Scientist: How does a nanobody grip a surface where exposed hydrophobic side chains are mixed with positively charged lysines? That is the problem at this site on pyridoxamine 5'-phosphate oxidase from Nitrososphaeria, possibly a single domain of the enzyme.

The target sequence is: MNVENFPFENASYINLETYRKNKQGVRTPVWFVSKNDNIYVVTRENTGKVKRIRNNNEVKIAKCDFRGKVKGPWITARAHIIEQESKEILELRNKKYGFKAKLANLFTLTKGNYVVIAIQI

The starting nanobody is: QVQLQESGGGLVQPGGSLRLSCAASGRTSSRTVMGWFRQAPGKGREFVASIPVSSPYTDYTDSVKGRFTISRDNAKNTMYLQMNNLKPEDTATYYCARFDFGPGPDPVLKSEHWGQGTQVTVSS

Modelled complex:
């Protein structure tokens, strides 16, 4: 498969749907980076999405705008919380989003512990 | 409505100093970041410095570190850029900008606002 045909190429946002114990979906627009065949999301550890993924690693993702308006098909995937490659993922995020990533780091990285969500399609 | 107005530009000799001001209107939040950008003739607009409204974590582009200082007066809703030891390479139109990020633990950029620019010329 040609990596350039990856469905999230040139996208700035994905809508990430994670599930409560009762299977209710919770949707959140997020920034992301791609590496190999995986998608990575940097988020604060003490969030509902991290808790939900630790209980149920099935997620759905779709291209969206910053408000969460979906602009492509929903794709079912598996999500994991990782500790390795976190510095590399932050560098990729900074490269993708430029100065906007530097500004966003002020709210994600300096306000508490962060984790990386690895999403395998 | 957010409005931004720069002032304090001018002509200065190499080694001189200027202090830029950015008067802002509109309410800020803990998710607001302000910054200075510059654009030299024939070049794209580049990041110079940033300051969050609610934290001390300033940032600078490498070429201005140690020479420029960004600061903010919360009572006046005004951002400053103190520029010392100015060099001809600092000649540019300087813009102030405001960025507002969404609430919650995974902020995304919600809006950006730009001023009209103020000219800084460093020449003999």

Colleague: It has to cover the greasy patches without leaving charged groups buried and unpaired. All structures and outcomes here are computed, with each effect judged by comparing predicted interfaces, and nothing is measured. Residues are numbered sequentially along each chain, with no antibody numbering scheme.

At the start, binder R31 and V33 in CDR1, F37 in the framework, and F99 and F101 in CDR3 cover a helical patch that includes target F99, L103 and F107. Binder D59, D106 and E112 form salt bridges with target K102, K49 and K100, respectively.

Scientist: What does G102T do in CDR3?

Colleague: Predicted binding is stronger. The glycine has no consistent contact with the target, whereas threonine just grazes target F66. That touch is light, so part of the benefit may come from a branched residue restricting a flexible backbone. This mutant becomes the current lead.

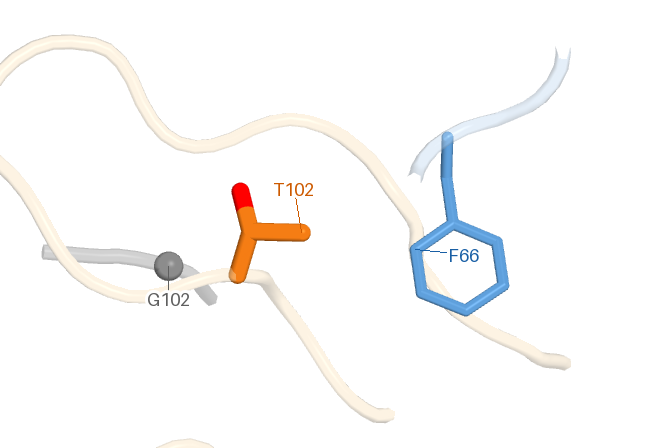
G102T is shown near target F66, with the old side chain in gray, the new one in orange and target residues in blue. Dashes in these pictures mark polar contacts in a single prediction; only those that persist from model to model count as bonds in the text.

Scientist: And adding V108L, further along that loop?

Colleague: The mutation is expected to enhance affinity. Valine already lies against target Y13, V30 and W31, and leucine keeps these while reaching P29. Its extra carbon probably fills this hydrophobic strand surface more completely. Elsewhere, binder T102 settles against target F66, and binder Y57 meets target L109. The current lead is now G102T/V108L.

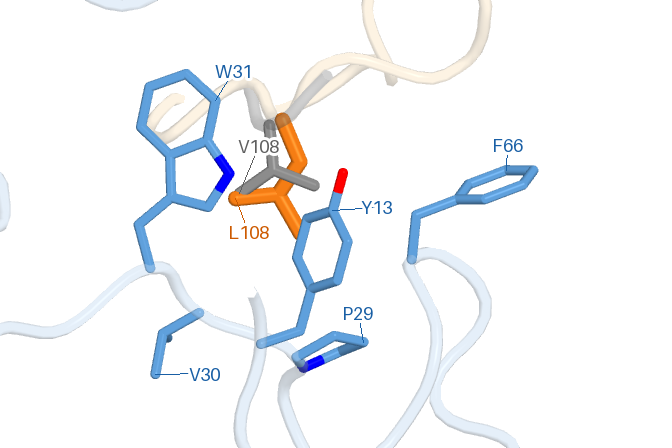
V108L is shown with target Y13, P29, V30, W31 and F66.

Scientist: How does K110H in CDR3 compare with that?

Colleague: The calculation disfavors it. Both lysine and histidine rest against target F66. Binder L109 gains contact with target W31, while binder P105 loses target R44. A long, flexible, positive side chain may suit the F66 ring better than a short, mostly neutral imidazole, though the contacts do not establish that. The current lead keeps its lysine.

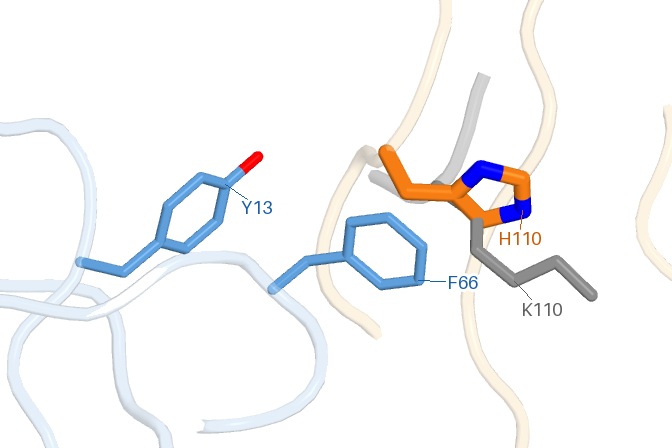
K110H is shown with target Y13 and F66.

Scientist: What about R31W, over in CDR1?

Colleague: Predicted binding is essentially unchanged. Tryptophan lies against target F107, as arginine does. Binder P107 gains contact with that ring but loses target A104, and binder V33 loses target L106. Either broad, flat group seems able to cover the phenylalanine, and the shifts around it may cancel. The mutation is not carried forward.

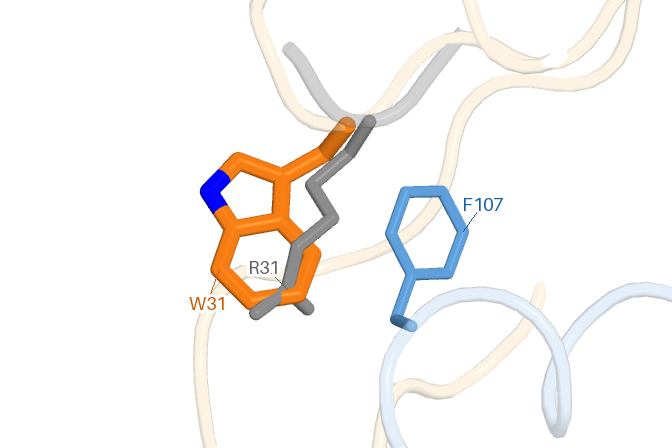
R31W is shown with target F107.

Scientist: What happens with L108H in CDR3?

Colleague: It is expected to reduce affinity sharply. Histidine makes a hydrogen bond to the backbone of target P29 and still touches V30, but gives up leucine's packing with Y13, P29 and W31. Binder Y57 and T102 also lose their contacts with target L109 and F66, although binder P107 gains target F107. The hydrogen bond apparently cannot repay the lost hydrophobic fit, so leucine stays.

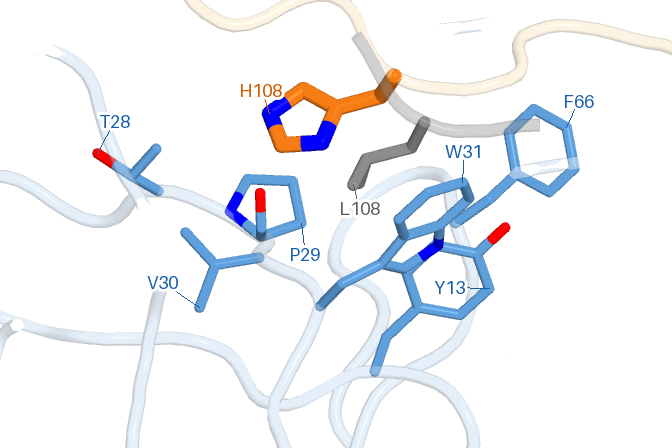
L108H is shown with target Y13, T28, P29, V30, W31 and F66.

Scientist: And F99P, near the start of the binder's CDR3?

Colleague: That mutant is strongly disfavored by the calculation. In the current lead, binder F99 nestles against the target's own F99 and L103. With proline, the complex cannot be modelled reliably, so there are no new contacts to interpret. Proline lacks a backbone NH and restricts backbone angles, which could distort the base of the loop. It is not kept.

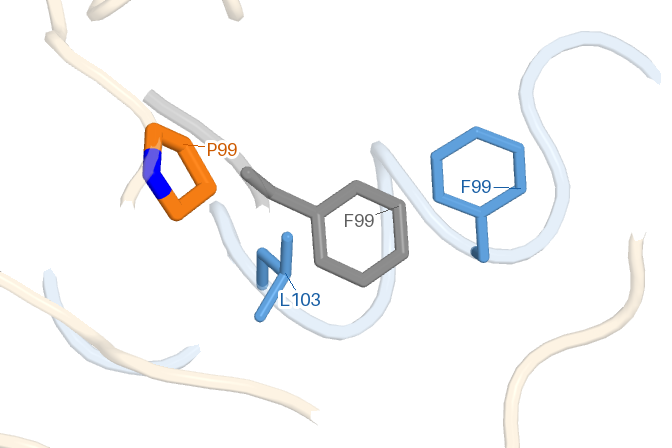
Binder F99P is shown with target F99 and L103.

Scientist: What does L109Y do in the binder's CDR3?

Colleague: Predicted binding is weaker. Like leucine, tyrosine lies along target K100 and makes a backbone hydrogen bond to target Y13. It also reaches target W31, while binder P105 loses target R44. The larger ring may nudge the loop out of place, but these contacts give no clear cause. The current lead retains leucine.

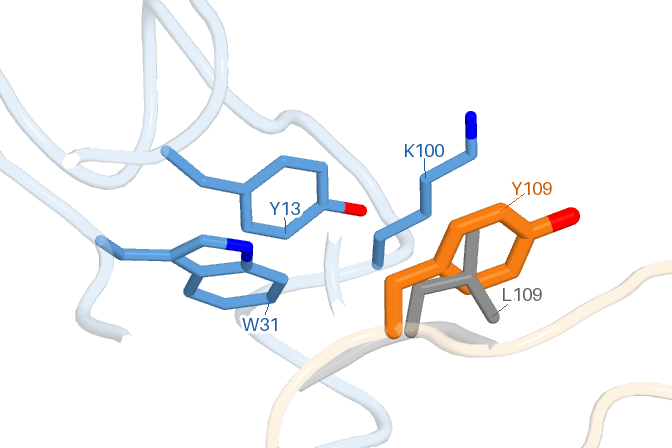
Binder L109Y is shown with target Y13, W31 and K100.

Scientist: How about tyrosine at the neighboring position, L108Y?

Colleague: This is expected to reduce affinity too. Tyrosine keeps target Y13 and W31 but loses P29 and V30. Binder T102 slips off target F66, while binder P107 gains target F107. A flat ring probably follows this surface less closely than a branched aliphatic chain, and the mutation is dropped.

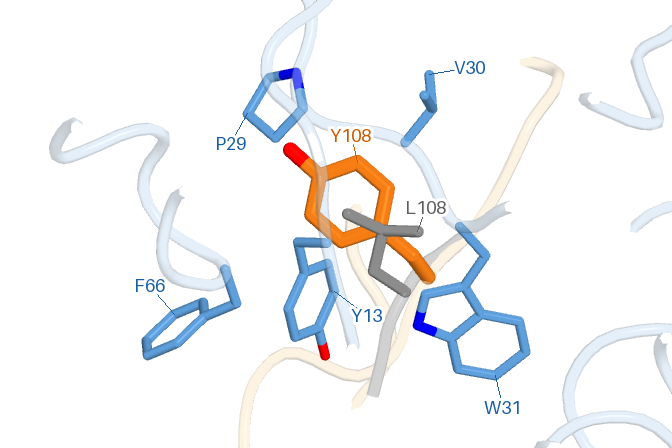
L108Y is shown with target Y13, P29, V30, W31 and F66.

Scientist: What is the effect of F99L in the binder?

Colleague: The calculation has no real preference between it and the current lead. Leucine holds on to target F99 but no longer reaches L103, and binder Y57 loses target L109. Aromaticity therefore looks dispensable here. Taken with the proline result, this suggests the position needs a hydrophobic side chain on an ordinary backbone. With no gain, phenylalanine stays.

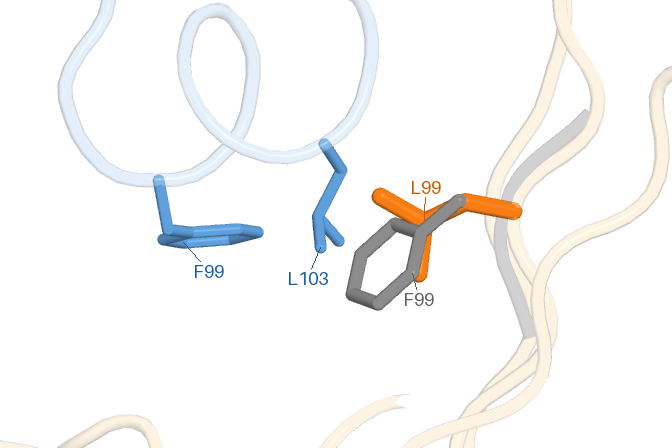
Binder F99L is shown with target F99 and L103.

Scientist: Suppose the charge at binder position 110 is reversed, with K110E?

Colleague: Weaker binding is predicted. Glutamate still touches target F66, but binder Y57 loses target L109. A carboxylate is generally a poorer neighbor for an aromatic face than lysine is, which may contribute. It also forms no salt bridge, despite the positive charges around this site. The current lead is unchanged.

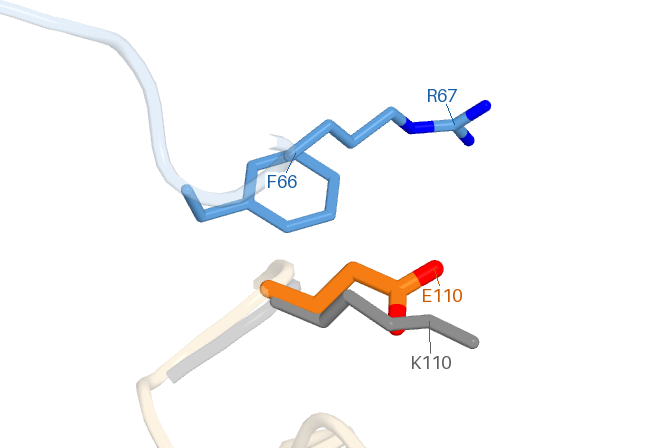
K110E is shown with target F66 and R67.

Scientist: What does T32W do in CDR1?

Colleague: It is disfavored by the calculation. Threonine only brushes target F107, and tryptophan gets no more purchase for all its size. Binder P107 gains contact with target F107, so the interface contacts do not explain the decline. Threonine is retained.

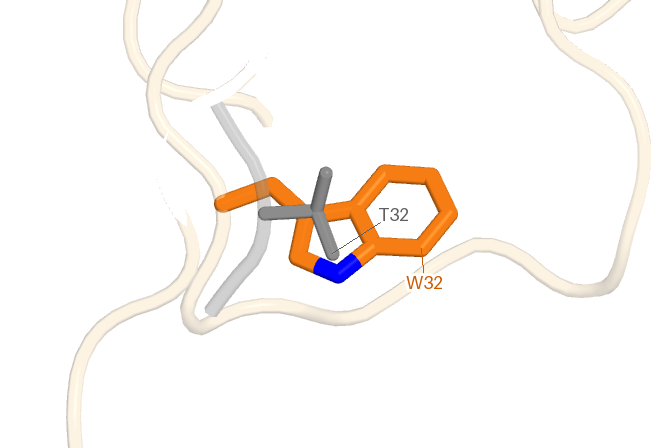
T32W is shown with no target residue close enough to be drawn.

Scientist: And T32D at the same position?

Colleague: Predicted binding is much weaker. Aspartate has the same marginal contact with target F107, and binder P107 again gains that ring, so the contacts leave this unexplained as well. Since both a bulky and an acidic replacement fare worse, threonine may help shape CDR1 itself. It stays in the current lead.

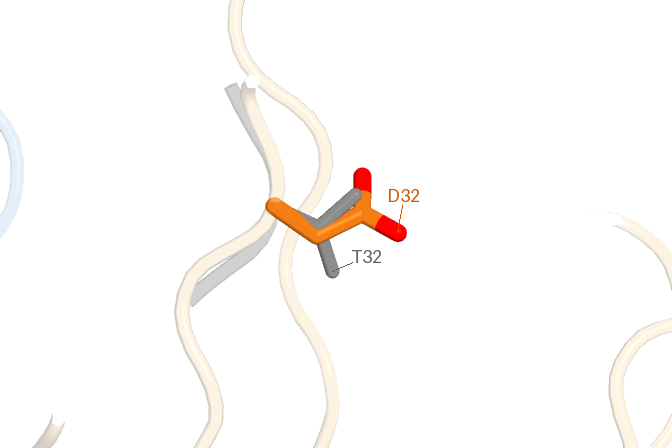
T32D is shown on its own, as no target residue lies near enough to draw.

Scientist: How does L108F fare in CDR3?

Colleague: A large reduction in affinity is expected. Phenylalanine touches target Y13, P29 and W31 and reaches F66, but loses V30. Binder T102 loses target F66, binder Y57 loses target L109, and binder P107 trades target A104 for F107. Hydrophobicity alone seems insufficient: every ring tried here costs T102 its contact, which suggests that rings displace the loop. Leucine remains.

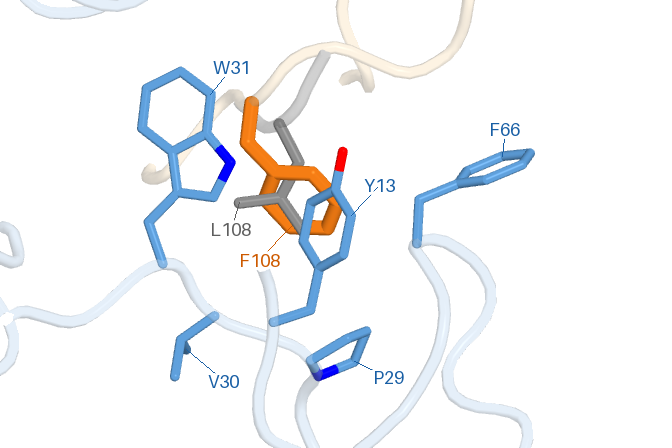
L108F is shown with target Y13, P29, V30, W31 and F66.

Scientist: What about P105D, in the middle of CDR3?

Colleague: The calculation favors it. Proline sits against target R44 and T47. Aspartate keeps T47, leaves R44, and forms a salt bridge with target K111. Next door, binder D106 gains target T28 and V30, while losing its packing with T43 and a hydrogen bond to the R44 backbone. Binder P107 gains target F107, and binder V33 loses target L106.

The new charge pair is a plausible source of the benefit, although removing proline may also let the loop settle differently. The mutation joins the current lead.

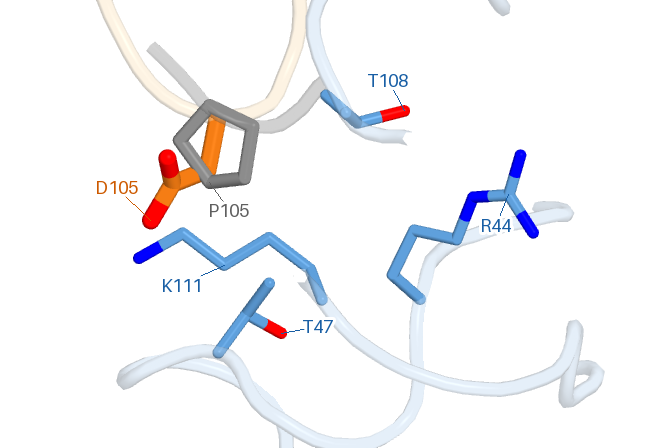
P105D is shown with target R44, T47, T108 and K111.

Scientist: And K110F on that background?

Colleague: Predicted binding becomes far weaker. Where lysine rests on target F66, phenylalanine moves over to target W31 and K100. Binder F47 gains target F99, binder L109 gains packing with target Y13, and binder L108 makes a backbone hydrogen bond to target W31. However, binder R31, Y57 and T102 lose target F107, L109 and F66, respectively. The ring appears to pull the nanobody into a less suitable arrangement, so lysine stays.

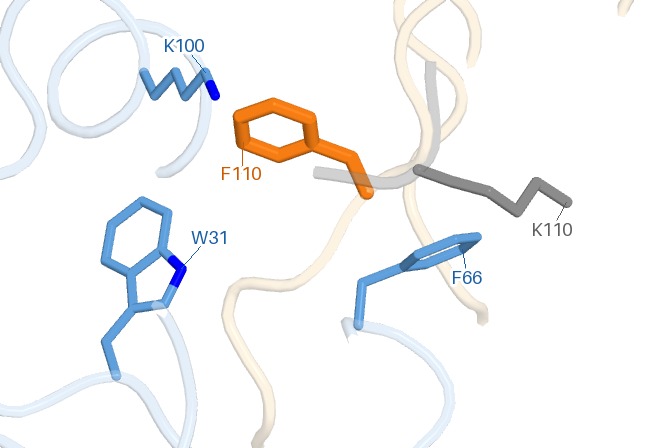
K110F is shown with target W31, F66 and K100.

Scientist: Which design is best overall?

Colleague: It is G102T/P105D/V108L, with much stronger predicted binding than the starting nanobody and a confidently modelled interface.

Its sequence is: QVQLQESGGGLVQPGGSLRLSCAASGRTSSRTVMGWFRQAPGKGREFVASIPVSSPYTDYTDSVKGRFTISRDNAKNTMYLQMNNLKPEDTATYYCARFDFTPGDDPLLKSEHWGQGTQVTVSS

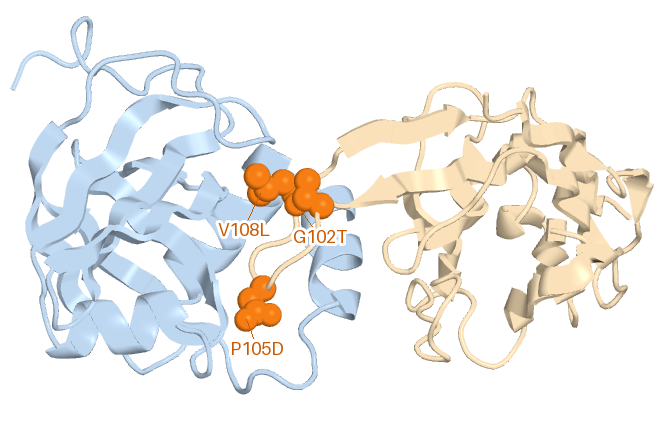
The whole final complex is shown with the target in pale blue, the binder in pale orange and the side chains that differ from the start as orange spheres.

Scientist: So what does this target want from a binder?

Colleague: The predictions favor close hydrophobic packing bordered by well-placed acids. Binder V33, F37, F99 and F101 cover the helical patch of target F99, L103 and F107. Leucine is tolerated at binder position 99, and tryptophan at 31. On the strand surface around target Y13, P29, V30 and W31, leucine is the preferred residue at binder position 108, with threonine at 102 and lysine at 110 resting against target F66. Binder D59, D105, D106 and E112 pair with target K102, K111, K49 and K100, respectively, although only the acid at 105 is probed by a mutation.

The calculation disfavors rings at binder position 108, tyrosine at 109, proline at 99, tryptophan or aspartate at 32, and histidine, glutamate or phenylalanine at 110. In these models, an acid helps where it reaches a lysine, and extra hydrophobic bulk helps where its shape fits.